# A helical minibinder against a bacterial polyketide cyclase family protein

Covering a greasy surface with polar borders poses two chemical problems at once: nonpolar side chains must fit together closely, and any polar group that gives up water needs a new partner. The site examined here, on a bacterial protein of the polyketide cyclase / dehydrase and lipid transport family, offered such a surface, with largely nonpolar helices bordered by arginines and loops. All structures and binding outcomes were predicted, with no affinity measurements behind them.

Target sequence: MSVGSRAGTVVFTVRAEGPSPVARSYAYLADPRTRPEWQSSLRRIEDLRGDGEVGTTWTDVTTAGVRPRMEITEVETDRVWTEVGRWRAVRAELRMVFTPTAAGGTAVVADVRLELPGPLAPVAWGLRLVAPYAVRADLRGALRKA

Starting binder: MSSEELKRELAELFREIMERIDERYGMDEDIERQQRRVRREIEDMSEDVLEILLALLERALAALESE

Modelled complex:
């Protein structure tokens, strides 16, 4: 059994669909510059370095005042996008997989992993209860805007 | 403000969020039972943890309300 790592680790998967074709949906969601338009926890980004390829970095400025440094770690155009953020001992990962729907729109599966240091483990407990619903709501909004 | 005031606000916020989730998606678990669990879990949280959760849950509620 893995003890301790479960206490501060939040892992979940959410799914959402929207009407826009995959190429449009991917172009909108897999772009750090548009992220503040749809991610509720994010006020803005700063210091973007790169043009969307693996290794592109930026700083998220979150509503909680936390400023993680973000990096794109995986890109398959119109299909996969992965980002990792780090703030002190906190690590966050978001992986989005895009597929077309039968109606000509886009389905997104988002895998989220958040690792918190021990003193913040109670935050993980609270996030497990609500974060999947909030992230899905944000994704639905993003896919409608795309 | 005081730790007890933060706990009350956080519990109320959790309740609000859970009511929204129940309205939209339906939940198997009774909200009052969930609230008793929430109050038990937050009782021993430090003031720093309470403040972080409050901020995060306020944004979660905003996301659910805009959906």
């Amino acid at each position: 059994m893995s003890v301790g790592s479960r206490a501060g680790t939040v892992v979940f998967t959410v799914r959402a669909e929207g009407p826009s074709p995959v190429a449009r949906s991917y172009a909108y969601l897999a772009d750090p510059r548009t992220r503040p338009e749809w991610q509720s926890s994010l006020r803005r980004i700063e210091d973007l370095r790169g043009d969307g390829e693996v290794g592109t970095t930026w700083t998220d400025v979150t509503t909680a005042g936390v400023r993680p440094r973000m990096e794109i770690t995986e890109v398959e155009t119109d299909r996969v996008w992965t980002e990792v953020g780090r703030w002190r001992a906190v690590r966050a990962e978001l992986r989005m997989v895009f597929t077309p729907t039968a109606a000509g729109g886009t389905a997104v599966v988002a895998d989220v992993r958040l690792e918190l240091p021990g003193p913040l483990a109670p935050v993980a407990w609270g996030l497990r209860l609500v974060a999947p619903y909030a992230v899905r709501a944000d994704l639905r909004g993003a896919l409608r805007k795309a | 403000m005081s730790s007890e005031e933060l706990k009350r606000e956080l519990a109320e916020l959790f309740r609000e969020i859970m009511e929204r989730i129940d309205e939209r998606y339906g939940m198997d678990e009774d909200i009052e039972r969930q609230q008793r669990r929430v109050r038990r879990e937050i009782e021993d949280m430090s003031e720093d943890v309470l403040e972080i959760l409050l901020a995060l849950l306020e944004r979660a509620l905003a996301a659910l309300e805009s959906e």

The binder had 67 residues and three helices, with helices 1 and 3 supplying most of the modelled interface. Each design was made from the best one so far, the incumbent, and compared with it. The starting binder was the first incumbent.

## The helical face and its borders

The first design combined I21Y/E67Q, and its predicted affinity was much lower. The binder's I21 had rested against target Y133, while its terminal E67 had touched target A137 and formed a salt bridge with target R140. The variant could not be placed reliably. Either the bulkier tyrosine or the missing negative charge might have been responsible.

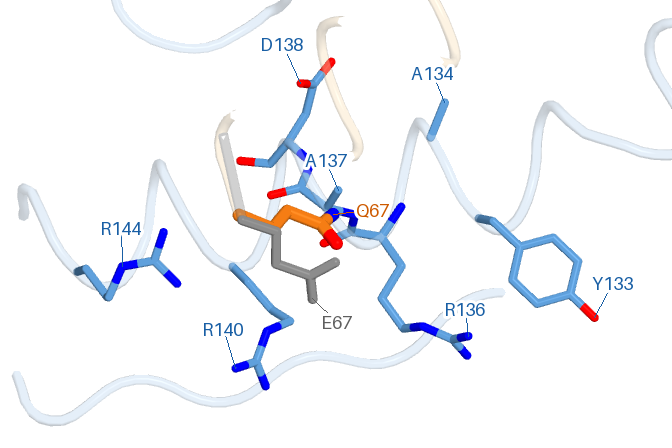
E67Q laid onto the earlier pose near target A137 and R140, with the old side chain gray, the new one orange and target residues blue. Dashes in these pictures mark polar contacts in a single prediction; the text goes by what most predictions agree on, which may be fewer bonds.

Y25M also left the binder far less likely to bind, by the model. The tyrosine, on helix 1, had lain against target Y133 and R136, and no dependable pose emerged without it. A flat ring can pack against both an aromatic neighbor and an arginine, which flexible methionine probably did less well.

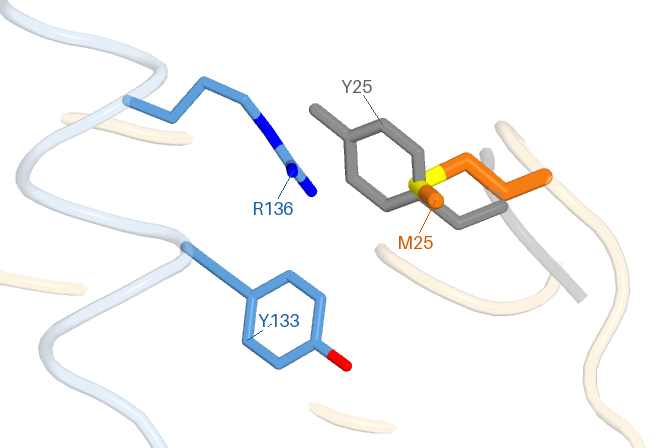
Y25M laid onto the earlier pose, beside target Y133 and R136.

With L56M, predicted affinity fell. The binder's L56, in the middle of helix 3, had met target L127, but the methionine variant's position was uncertain. Both side chains are nonpolar, so the branched shape of leucine may have mattered.

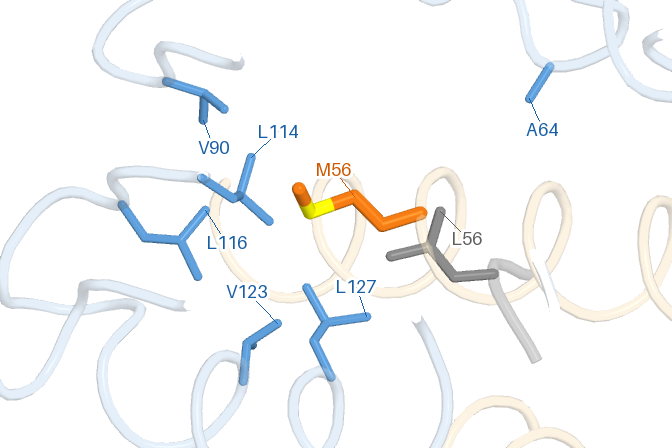
L56M among target A64, L116, V123 and L127.

E67K brought a large drop in predicted affinity, and the model settled on no clear arrangement. The mutation replaced the partner of target R140 with a positive charge, plausibly turning attraction into repulsion.

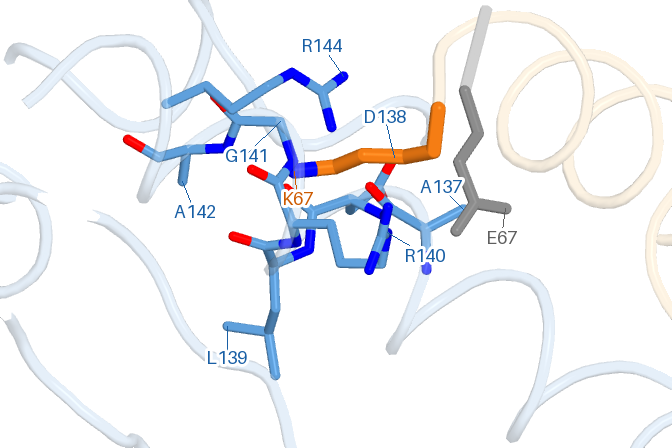
E67K laid onto the earlier pose, near target A137, R140 and R144.

The design carrying E41S was less likely to bind, by the model. The binder's E41, on helix 2, had leaned on target W125, and the variant lacked a trustworthy pose. Serine may have been too short to cover the ring, and it is also a poorer helix former.

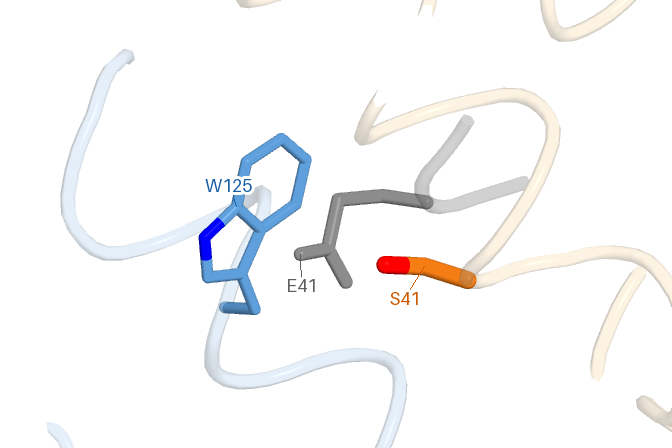
E41S next to target W125.

For E67R, predicted affinity was far lower. Again the binder could not be located with confidence. Arginine, like lysine, could not replace the salt bridge to target R140, reinforcing the inference that this end of the binder needed an acid.

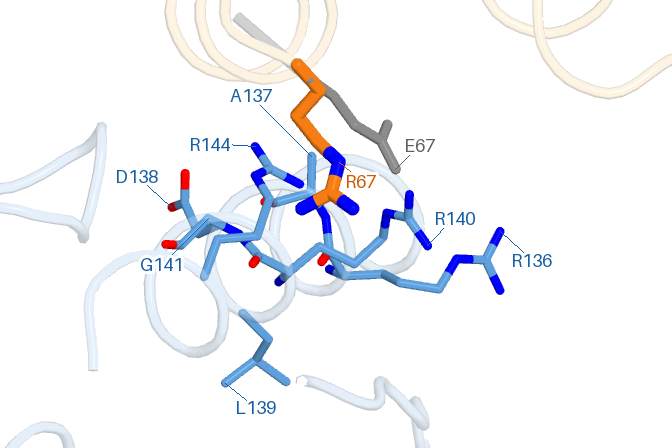
E67R laid onto the earlier pose, near target R136, R140 and R144.

## Nonpolar contacts from helices 1 and 3

F14S made binding much less likely, by the model. The binder's F14 had spread across target W125, G126, L129 and V130, whereas the serine variant had no well-defined pose. Glycine leaves a hollow on a helix that a large ring can occupy, and serine presumably left that space unfilled.

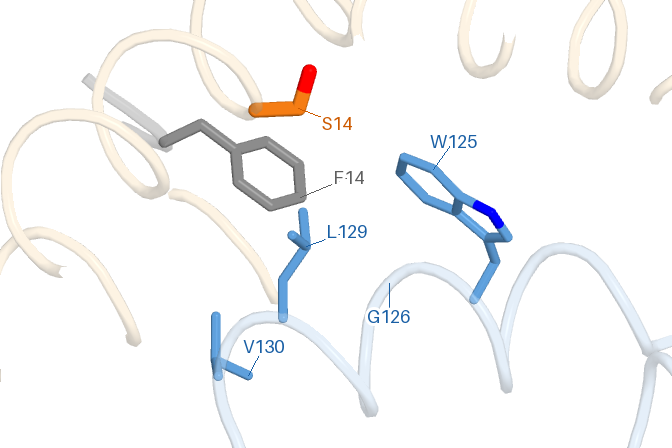
F14S facing target W125, G126, L129 and V130.

Predicted affinity dropped sharply with L64R. Near the end of helix 3, the binder's L64 had contacted target Y133; with arginine, the docking was unresolved. A charge probably suited this nonpolar contact poorly, particularly on a part of the target already rich in arginine.

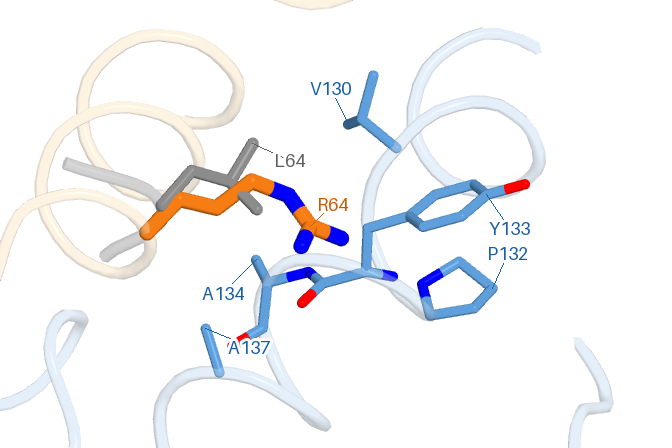
L64R laid onto the earlier pose, near target Y133, A134 and A137.

The pair F14Q/A60Y was far less likely to bind, by the model, and yielded no reliable complex. Glutamine removed the binder's aromatic contact at position 14, while tyrosine added bulk where its A60 had only grazed target V130 and A134. Either could have hurt, although losing F14 alone had already been costly. The starting binder remained the incumbent.

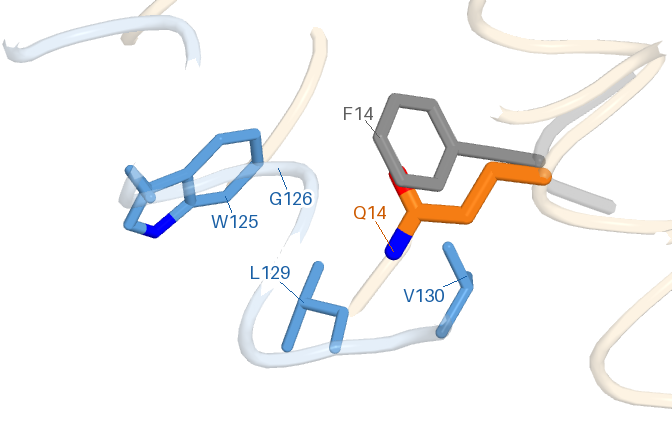
F14Q laid onto the earlier pose, opposite target W125, G126, L129 and V130.

## Helix 3 and the target's loops

D48E raised predicted affinity greatly. The binder's D48, near the start of helix 3, had made no lasting contact, but glutamate formed a salt bridge with target R88 and lay against target L120. The charge was unchanged, so the extra methylene probably supplied the necessary reach. Elsewhere, the binder's R59 gained contact with target S40, while its A63 drew away from target A134. This design became the incumbent.

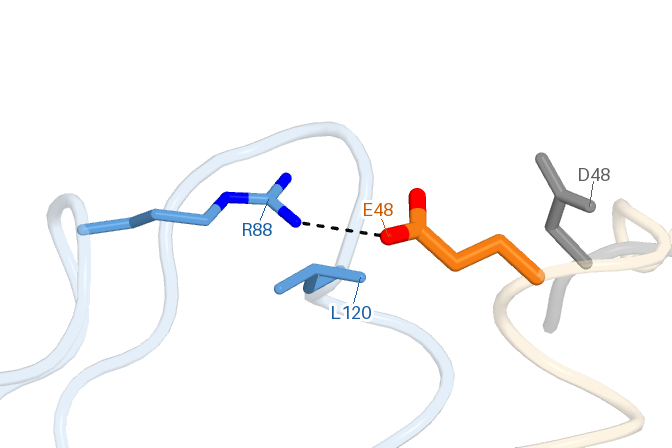
D48E with target R88 and L120.

Adding A55V/S66D lowered predicted affinity. On the binder's helix 3, A55 had touched target A64, and valine also reached target T63. The binder's S66 had lacked a stable partner, and aspartate merely brushed target R144. These contacts did not explain the loss, though both new residues tend to be unfavorable at such places in a helix.

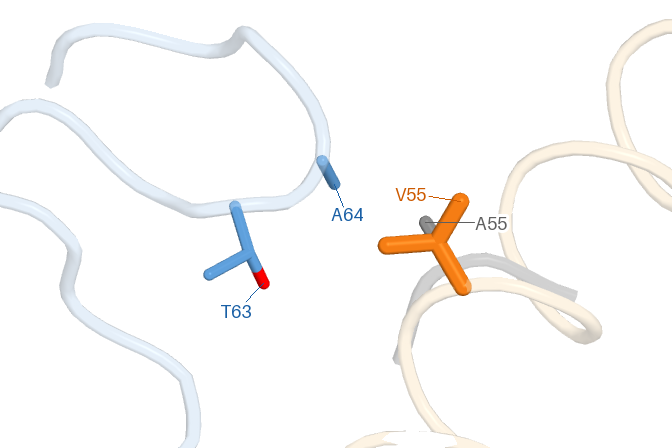
A55V beside target T63 and A64.

With A63I, the binder was much less likely to bind, by the model. Its small A63 had sat just within reach of target S40, A134, A137 and D138, and the isoleucine variant could not be placed securely. A branched side chain may have crowded this space.

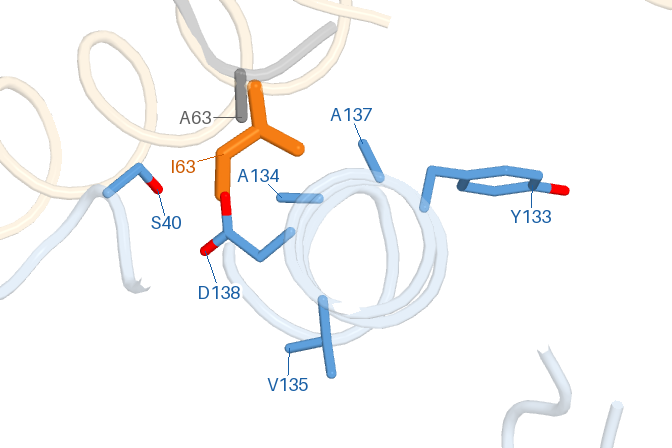
A63I laid onto the earlier pose, among target S40, A134, A137 and D138.

M18L/R59S gave a higher predicted affinity. On helix 1, leucine lost the contact that the binder's M18 had made with target L129. On helix 3, R59 had lain across target S40, S41 and T63; serine stayed against the first two and made hydrogen bonds to the S40 backbone and to T63. The binder's L53 also gained target L127, and its A63 regained target A134. The hydrogen bonds offered a plausible explanation, but neither mutation was tested alone. Both joined D48E in the new incumbent.

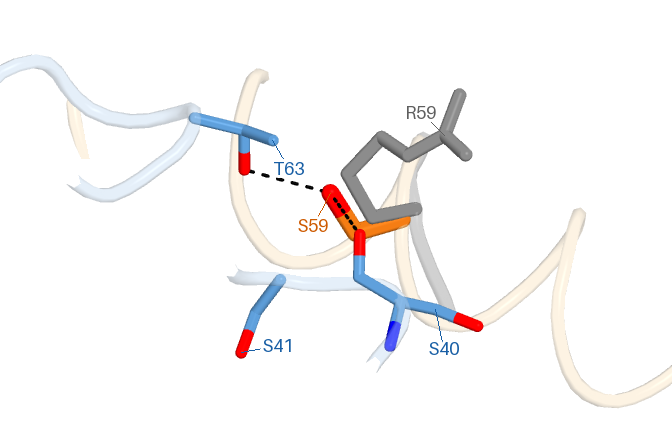
R59S with target S40, S41 and T63.

The next design, I21Q/S59I, had a far lower predicted affinity. The binder's Q21 kept the contact with target Y133 and added a hydrogen bond to the backbone of target L129. Its I59 lost both of serine's hydrogen bonds, lying instead against target S41, T62, A64 and V66, and neighboring helix 3 contacts rearranged. Burying an amide or removing the hydroxyl could each have contributed.

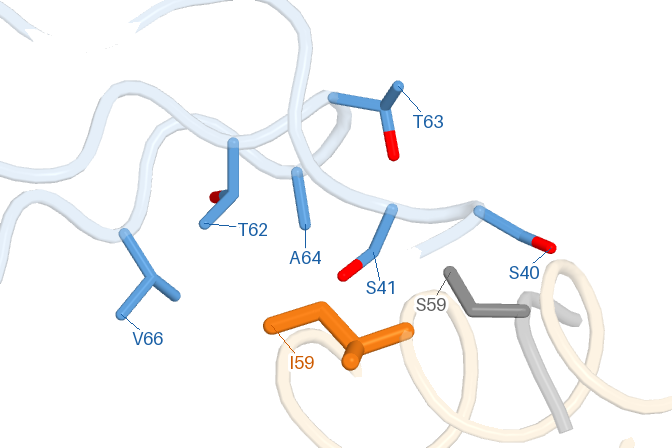
S59I near target S40, S41, T62, T63, A64 and V66.

## The later turns of helix 3 and the terminus

L64F made the binder less likely to bind, by the model. Where leucine had touched target Y133, phenylalanine also reached target A134 and A137, and the binder's Y25 picked up target R136. However, its L53 lost target L127 and its A63 lost target A134. The larger ring may have won local contact at the expense of the fit along the helix.

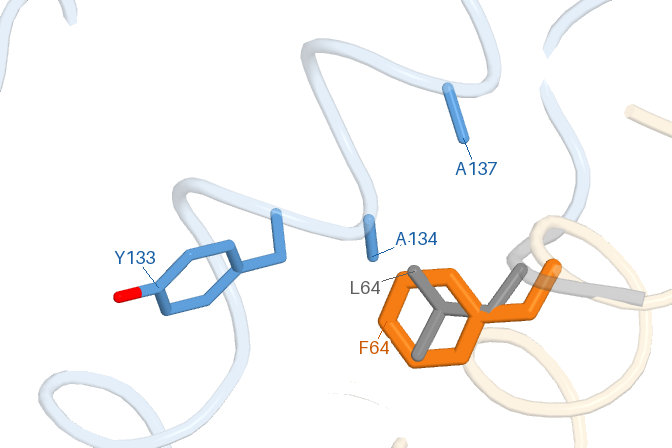
L64F against target Y133, A134 and A137.

Predicted affinity was likewise lower for L56I/L64F. The binder's I56 kept target L127 but gave up leucine's contact with target A64. Phenylalanine made the same contacts as before, and the binder's L53 again parted from target L127. Since L64F had caused a decline by itself, the effect of L56I remained unclear.

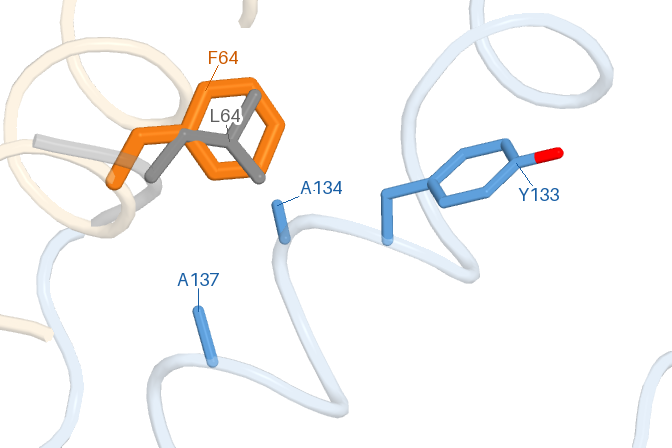
L64F, from the L56I/L64F design, with target Y133, A134 and A137.

E67L cut predicted affinity steeply. In the incumbent, E67 had formed salt bridges with both target R136 and R140; leucine retained only the contact with target A137. Distant contacts shifted too, including the loss of that between binder E48 and target L120. Because an uncharged replacement also fared badly, repulsion was probably not the whole story for lysine and arginine: the acid itself appeared to matter.

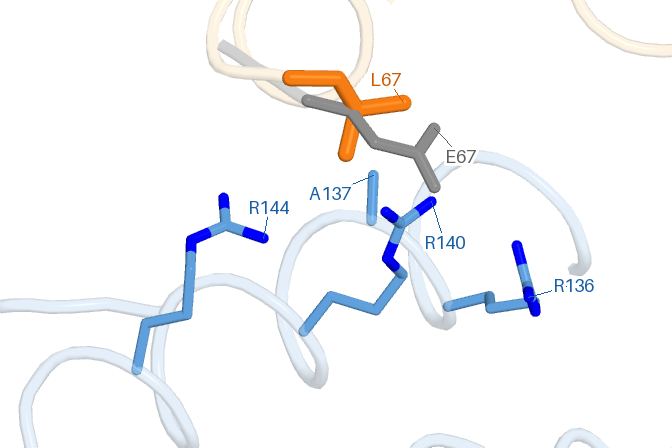
E67L near target R136, A137, R140 and R144.

By the model, S59Q was far less likely to bind. Glutamine touched only target S41 and lost serine's hydrogen bonds to target S40 and T63. The binder's helix 2 gained contacts with target W125 and L129, while its M45, E48 and V49 each lost one. Polarity alone seemed insufficient at position 59, where the longer arginine, isoleucine and glutamine had all lacked serine's bonds. The incumbent still carried M18L/D48E/R59S.

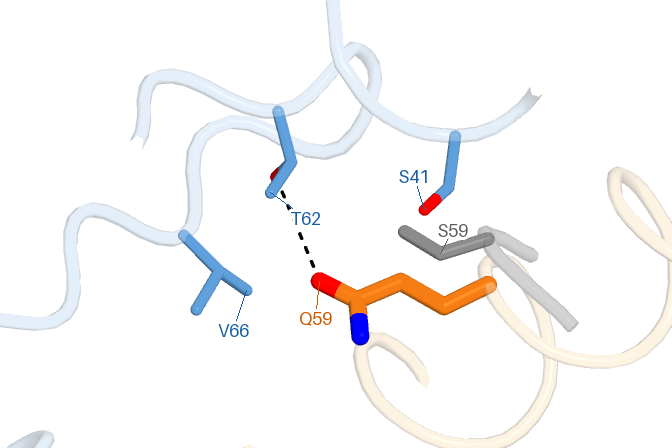
S59Q near target S41, T62 and V66, with the old binder laid onto the new pose.

## Helix 2 and the target's tryptophan

V38M increased predicted affinity. The binder's V38 had touched target W125, and the longer methionine reached target V123 as well. The pose shifted: binder L18 and M27 met target L129, and binder I21 met target V130. Meanwhile, binder F14 left target L129, and binder E41 and M45 left target W125. Methionine's reach and flexibility may have allowed a better overall fit, so the gain could not be assigned to one contact. The mutation was kept.

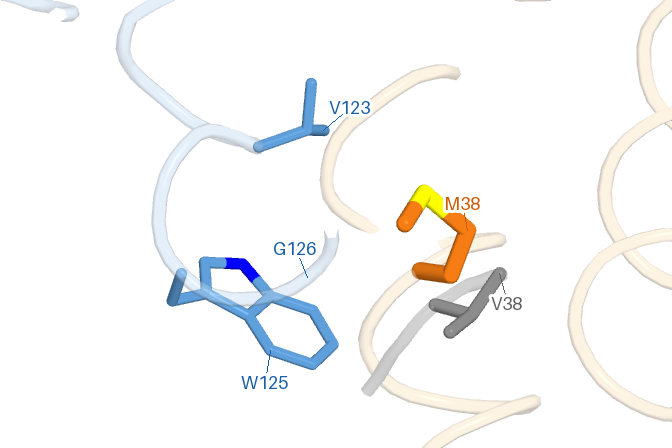
V38M with target V123, W125 and G126, with the old binder laid onto the new pose.

## What the target asked of a binder

The best design carried M18L/V38M/D48E/R59S. It had a confidently modelled interface and a much higher predicted affinity than the starting binder.

Final binder: MSSEELKRELAELFREILERIDERYGMDEDIERQQRRMRREIEDMSEEVLEILLALLESALAALESE

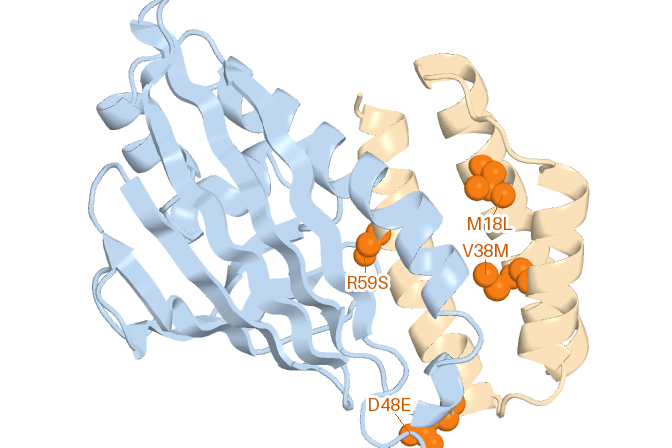
The final complex, with the target pale blue, the binder pale orange and side chains that differ from the start shown as orange spheres.

The predictions favored a well-fitted nonpolar center with an acid at either end. In the center, the binder's aromatic F14 covered target W125, G126 and V130, its Y25 met target Y133, and its long, flexible M38 spanned target V123 and W125. Leucine was preferred at binder positions 56 and 64, facing target L127 and Y133 respectively. At the ends, the binder's E48 reached target R88 where aspartate had not, and its E67 paired with target R140.

Small side chains were favored at binder positions 59 and 63. The case for S59 rested on the earlier pose, however, because its hydrogen bonds were absent from the final model, in which binder S66 bonded to target S40.

The predictions argued against removing the acid at binder position 67, giving up the rings at 14 or 25, shortening E41 to serine, enlarging 59 or 63, and putting a positive charge or phenylalanine at 64. Extra local contacts were favored only when the rest of the interface could accommodate them.